# Side-chain replacements in a nanobody against the CPSF30 YTH domain

The target is the YTH domain of the 30-kDa cleavage and polyadenylation specificity factor (CPSF30) from Arabidopsis thaliana.

Target sequence: NRYFVVKSNNRENFELSVQQGVWATQRSNEAKLNEAFDSVENVILIFSVNRTRHFQGCAKMTSRIGGYIGGGNWKHEHGTAQYGRNFSVKWLKLCELSFHKTRNLRNPYNENLPVKISRDCQELEPSVGEQLASLL

Starting nanobody (VHH) sequence: EVQLVESGGGVVQPGGSLRLSCAASGFTSNKYFDYWYRQAAGIERELIATITISGSLEYVDSVKGRFTISRDNSENTMYLQMNSLRAEDTGLYYCARLAHNGEVKFYWGQGTLVTVSS

The two are predicted to dock like this:
Amino acid sequence: NRYFVVKSNNRENFELSVQQGVWATQRSNEAKLNEAFDSVENVILIFSVNRTRHFQGCAKMTSRIGGYIGGGNWKHEHGTAQYGRNFSVKWLKLCELSFHKTRNLRNPYNENLPVKISRDCQELEPSVGEQLASLL
Amino acid sequence: EVQLVESGGGVVQPGGSLRLSCAASGFTSNKYFDYWYRQAAGIERELIATITISGSLEYVDSVKGRFTISRDNSENTMYLQMNSLRAEDTGLYYCARLAHNGEVKFYWGQGTLVTVSS
């Protein structure tokens, strides 16, 4: 498995993702998610809605990014980058895991910083990703 | 079978109050987000209030200070207290729940109509 922290700009986009089984990230992140999708059976996206200081669950990436997939009338927050193309996801877990409860998990792939300090599409070292996912 | 059933809608004068209820049944999970949405004629359905799994409350700016979402888990019911109602609050109000009930899924009620008019 490979694990990524993904950020939703708002609660509405997180909810839309669950309703429609799709997600979208910035174009600059698409290549690394596609590389991961091609290399392992399970790419797991661990979601946090910005400013909530919690993780809300996880979804499995179920298609490459690059084809046309409908849906995803994403709410755009002022001052944020445009979304790239939609890809399909299957939601696996729903939670509200406080960042405080993850304080002892540090990511070697991000200078050993706590997992709560992750930019959108930050990859987690696999054992850290597995531990974070188990807390969900 | 999963159900969300709204009640409490009606006609009220500007400045008035209403309390909406949403009865939930058939859910097996104790982890869920609860929501109120509203829809005015010709407009997309709008999220207005959230109560999270952890019990945090969130509101859109247009209703802050006027509306309060709450939940009574022992009665399997959520509420929307609406005060200082305005004509622009007129619309169909939906409760909704995001829950893991065999699968992670978003569930909708049928809606209850709120009309604010003199």

The target site combines a helix bearing R11, E12, F14, E15, V18 and Q19 with a strand, W91 to L94, that leads into loop residues C95 and E96. Numbering is sequential along each chain and follows no antibody scheme.

All structures and binding changes here are a computer model's predictions, not measurements. Each step alters the incumbent, the best binder so far, and is judged against it.

## Step 1

Problem: Binder F106, in CDR3, rests against target E15 and Q19. What follows from F to L at position 106?

Solution: The replacement is predicted to be neutral, and the incumbent stays. Leucine keeps only Q19, while binder Y35 gains target R11. An aromatic ring seems dispensable here.

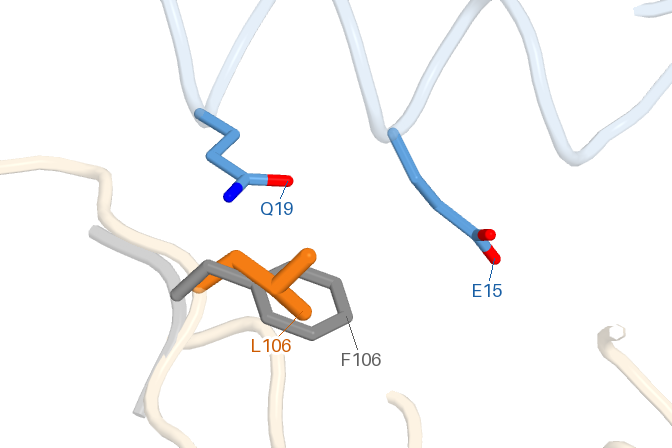
F to L at position 106, with the old side chain gray, the new one orange, and target E15 and Q19 blue. In every panel, a dashed line is a polar contact in that particular model; the description keeps to bonds found in a majority of the models.

## Step 2

Problem: In CDR1, F33 nestles against target F14, L94 and E96. How does F to W at position 33 fare?

Solution: It ranks far lower and is discarded. No reliable binding pose emerges, perhaps because the double ring is too large for the space between helix and strand.

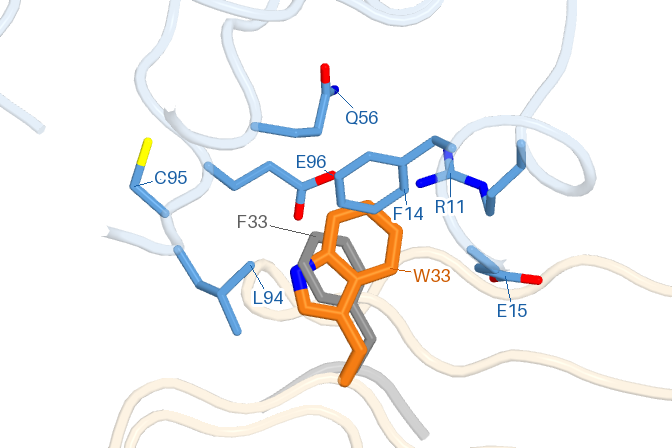
F to W at position 33, among target residues including F14, L94 and E96.

## Step 3

Problem: T52, in CDR2, touches and hydrogen-bonds to target E96. What does T to D at position 52 do?

Solution: Predicted binding is much weaker, so threonine stays. The binder cannot be placed with confidence, plausibly because a hydrogen-bond donor has become a carboxylate that repels E96.

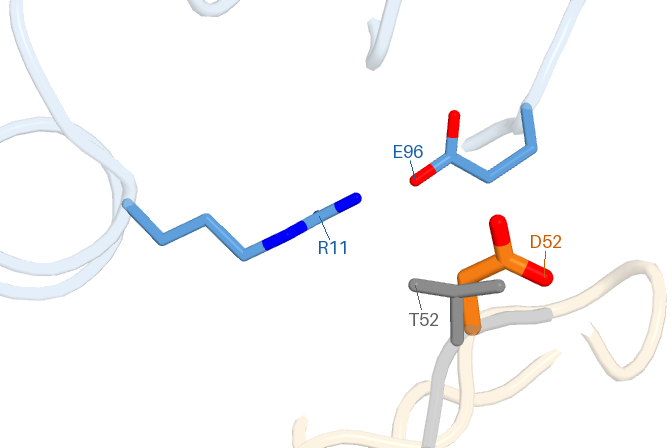
T to D at position 52, with target R11 and E96.

## Step 4

Problem: H100, in CDR3, only grazes target L92 and L94. How does H to Q at position 100 compare?

Solution: It ranks higher and becomes the incumbent. Glutamine hydrogen-bonds to the backbone of both leucines, although binder T52 loses its packing against E96. The flexible amide probably reaches the strand's edge better than a rigid ring can.

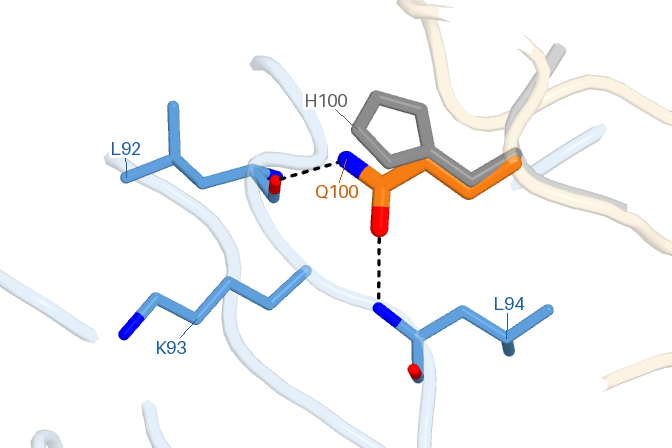
H to Q at position 100, beside target L92, K93 and L94.

## Step 5

Problem: Binder F33 contacts target F14, L94 and E96, while F106 contacts E15 and Q19. What comes of F to Y at position 33 with F to M at position 106?

Solution: The pair ranks about level and is not kept. Tyrosine retains L94 and trades its other contacts for a hydrogen bond to the target's C95 backbone. Methionine retains E15 and Q19. The two effects may be small or may cancel.

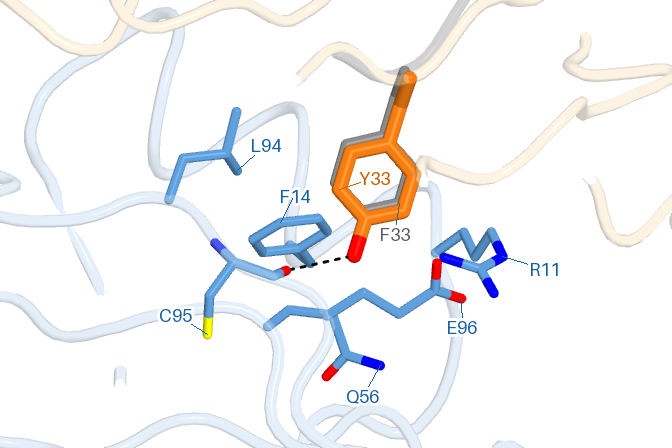
F to Y at position 33, near target residues including F14, L94 and C95.

## Step 6

Problem: F to Y at position 33 now accompanies N to D at position 101. F33 has the same partners as before, and N101, in CDR3, has no stable target contact. What is the result?

Solution: This pair is computed to be favorable, and both replacements carry forward. Y33 again bonds to the C95 backbone, binder Q100 gains target K93, and D101 finds no steady partner. This step alone cannot apportion the credit.

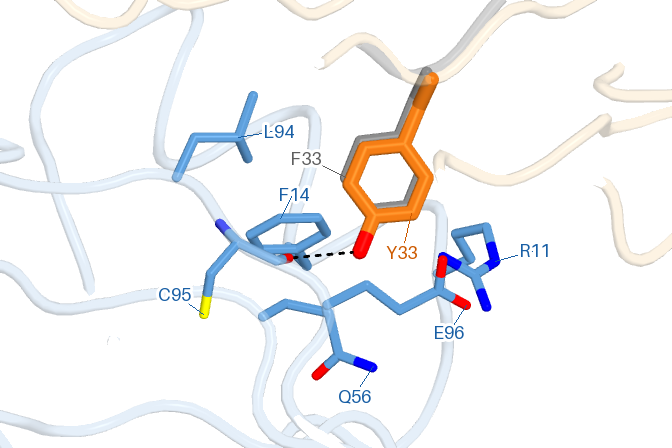
F to Y at position 33, with target residues including L94, C95 and E96.

## Step 7

Problem: T50, in CDR2, lies against target R11. What is the effect of T to W at position 50?

Solution: Predicted binding is about the same, and threonine remains. Tryptophan also lies against R11, but the salt bridge from binder E58 to that arginine disappears. Contact with the broad ring may offset the loss.

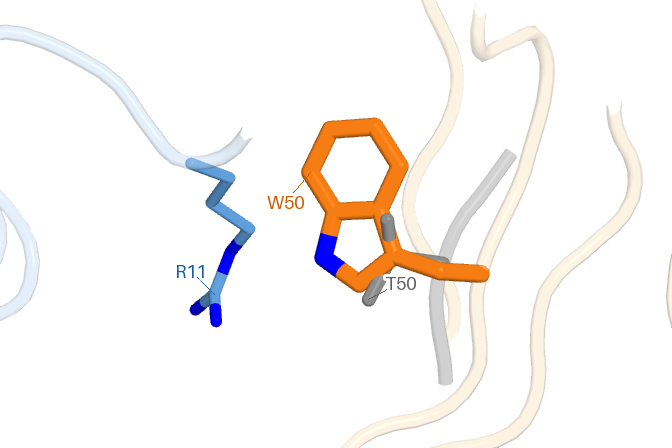
T to W at position 50, beside target R11.

## Step 8

Problem: K31, in CDR1, just brushes target L94. Where does K to Y at position 31 rank?

Solution: It roughly ties with the incumbent, which stays. Tyrosine contacts L94 and C95 and hydrogen-bonds to the L94 backbone. Binder W108 gains a bond to target Q19, while T50 loses R11. The contacts do not explain why these gains bring no benefit.

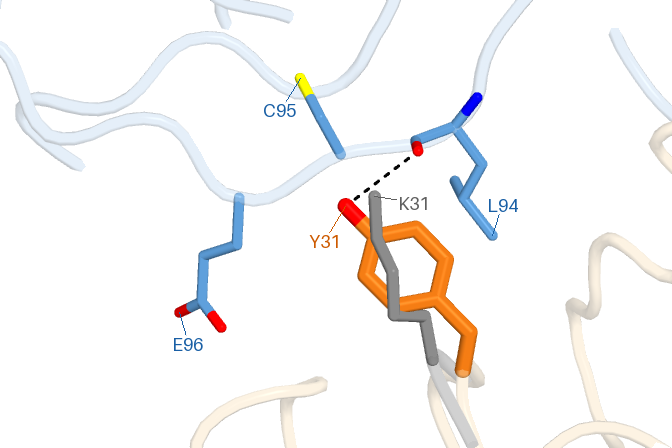
K to Y at position 31, with target L94, C95 and E96.

## Step 9

Problem: Binder Q100 bonds to the target backbone at L92 and L94 and touches K93. What happens with Q to D at position 100?

Solution: The change is predicted to be neutral, so glutamine is retained. Aspartate packs against L94 and keeps that backbone bond, suggesting that the bond to L92 is the more expendable one.

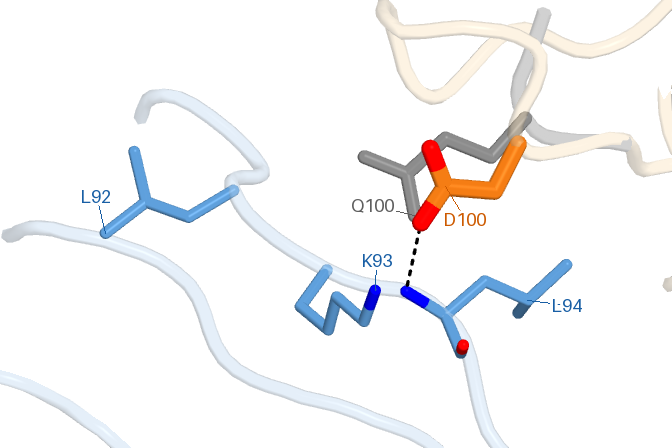
Q to D at position 100, alongside target L92, K93 and L94.

## Step 10

Problem: Binder F106 still leans on target E15 and Q19. How does F to I at position 106 perform?

Solution: The design is superior by the score and takes over as incumbent. Isoleucine keeps both contacts, framework W108 hydrogen-bonds to Q19, and Q100 loses K93. The same W108 bond accompanies a tie in step 8, so the gain may owe more to isoleucine's beta-branched shape fitting the helix.

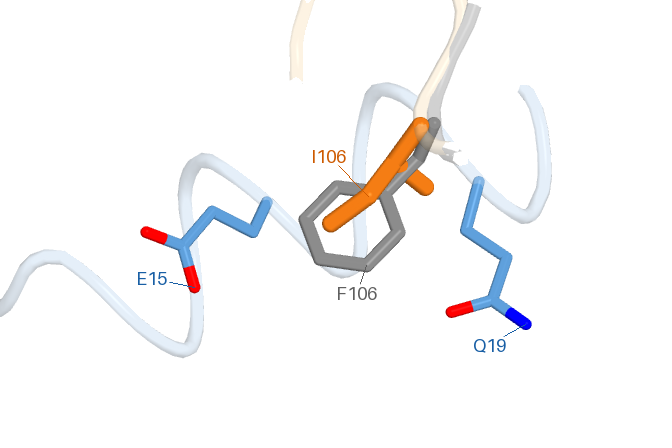
F to I at position 106, next to target E15 and Q19.

## Step 11

Problem: Binder Q100 holds the target backbone at L92 and L94. What does Q to R at position 100 bring?

Solution: It is predicted to be strongly deleterious and is dropped. Arginine bonds only to L92, and the bond from W108 to Q19 goes. Losing the L94 bond while bringing a long, positive side chain near target K93 is a likely cause.

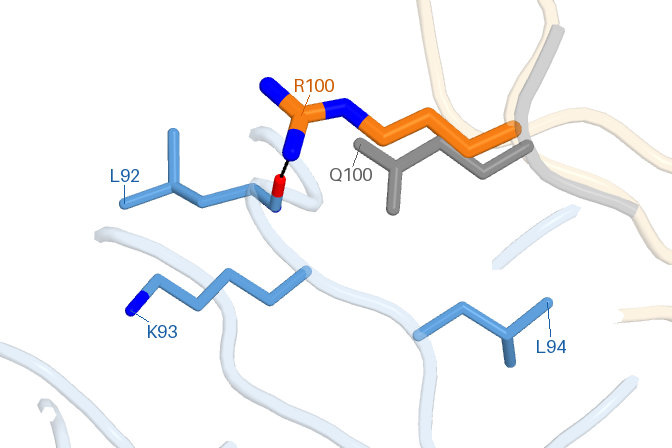
Q to R at position 100, with target L92, K93 and L94.

## Step 12

Problem: Binder Y33 touches target L94 and bonds to the C95 backbone. What follows from Y to F at position 33?

Solution: Predicted binding is weaker, so tyrosine stays. Phenylalanine regains F14 and E96 but cannot make the backbone bond, and W108 loses its bond to Q19. This reversal isolates the hydroxyl, which probably contributes through its bond to C95.

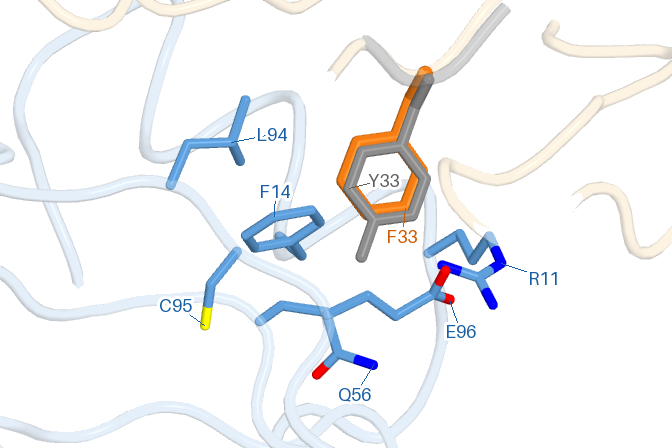
Y to F at position 33, amid target residues including F14, L94, C95 and E96.

## Step 13

Problem: With binder Q100 bonded to the target's L92 and L94 backbone, how does Q to Y at position 100 fare?

Solution: It is far inferior by the score and is set aside. Tyrosine hardly reaches either leucine, and new contacts from binder K31, Y33 and L47 do not compensate. The bulky ring seems unable to present a polar group to the strand.

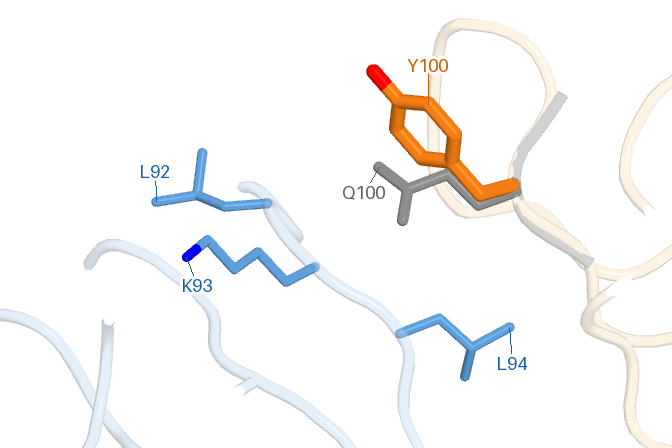
Q to Y at position 100, near target L92, K93 and L94.

## Step 14

Problem: E58, in CDR2, forms a salt bridge with target R11. What does E to Q at position 58 do?

Solution: The design ranks lower, and glutamate stays. Glutamine still touches and hydrogen-bonds to R11. Since the two side chains are similar in size, the missing charge is the probable cost.

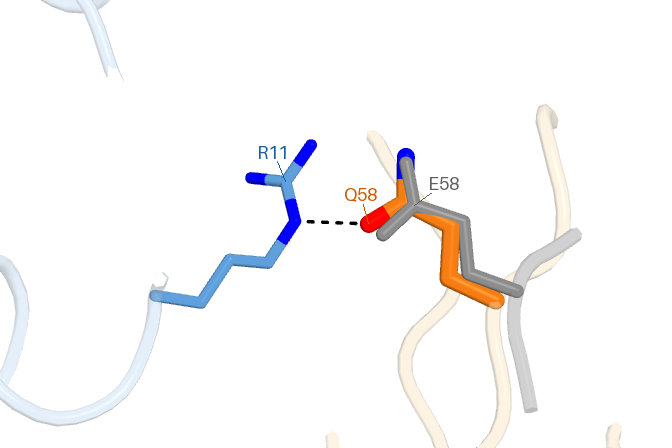
E to Q at position 58, beside target R11.

## Step 15

Problem: Binder Y33 engages target L94 and C95, while K105, in CDR3, skims V18. What comes of Y to D at position 33 with K to F at position 105?

Solution: The pair is computed to be highly unfavorable and is rejected. No dependable pose is found. Exchanging a ring for a charge beside nonpolar L94 could be responsible, but neither replacement is tested alone.

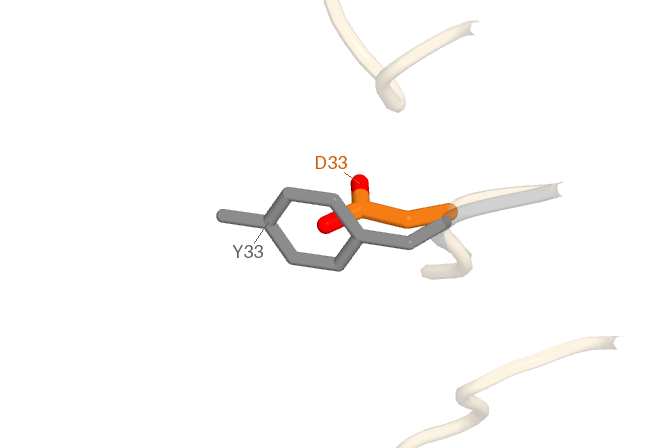
Y to D at position 33, with the old binder overlaid on the new pose and no target residue near enough to draw.

## Step 16

Problem: Binder T50 contacts target R11, and A99, in CDR3, scarcely meets L94. How does T to Y at position 50 with A to Y at position 99 compare?

Solution: Together they are predicted to be deleterious, and neither is kept. Y50 touches and hydrogen-bonds to R11, E58 loses its salt bridge, and Y99 remains marginal. The lost bridge may matter, but step 7 tolerates that loss, so either tyrosine could be at fault.

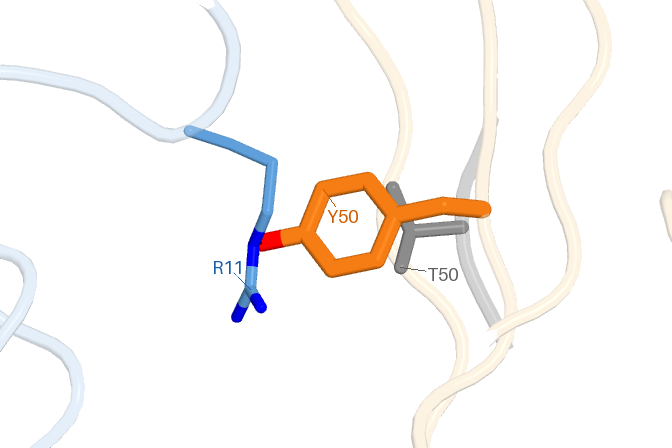
T to Y at position 50, with target R11.

## Step 17

Problem: V104, in CDR3, sits among target V18, W91, K93 and L94. What is the effect of V to E at position 104?

Solution: It ranks far lower, leaving the incumbent in place. The pose becomes uncertain. Burying a carboxylate in this largely nonpolar patch probably costs more than nearby K93 can repay.

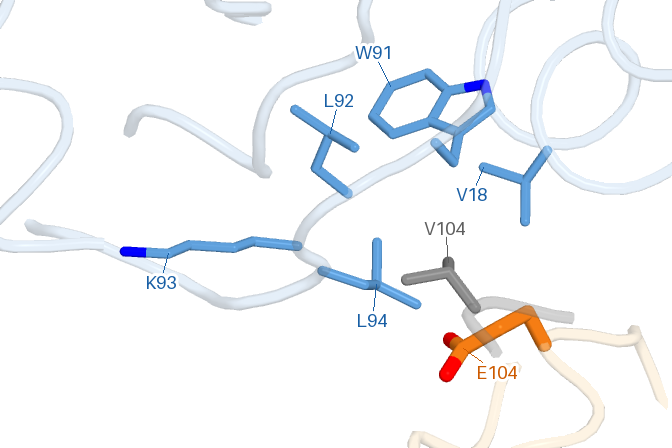
V to E at position 104, with target V18, W91, L92, K93 and L94.

## What the target wants

The best design comes from step 10 and ranks far higher than the start. It carries F to Y at position 33, H to Q at position 100, N to D at position 101 and F to I at position 106.

Final sequence: EVQLVESGGGVVQPGGSLRLSCAASGFTSNKYYDYWYRQAAGIERELIATITISGSLEYVDSVKGRFTISRDNSENTMYLQMNSLRAEDTGLYYCARLAQDGEVKIYWGQGTLVTVSS

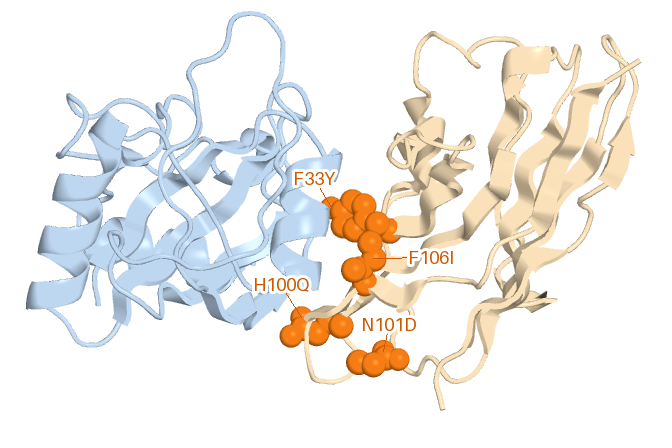
The final complex, with the target pale blue, the binder pale orange and side chains that differ from the start as orange spheres.

The predictions favor a binder that hydrogen-bonds to the target backbone from L92 to C95. Tyrosine suits position 33, and position 100 prefers a modest polar side chain, glutamine or aspartate, that reaches L94. Beside these bonds, binder L98 and V104 cover the nonpolar surface around target V18 and L94, and isoleucine is preferred at 106 against the helix. The separate value of D101 is unknown.

Around this core, the favored design matches the target's charged groups: E58 pairs with R11, the hydroxyls of T52 and S54 meet E96, and those of Y35 and Y37 meet E15. Of these, only positions 52 and 58 are tested.

The predictions disfavor acidic side chains at 52 and 104, tryptophan at 33, arginine or tyrosine at 100, and loss of the charge at 58. Larger aromatic side chains at 31 or 50 bring no predicted gain.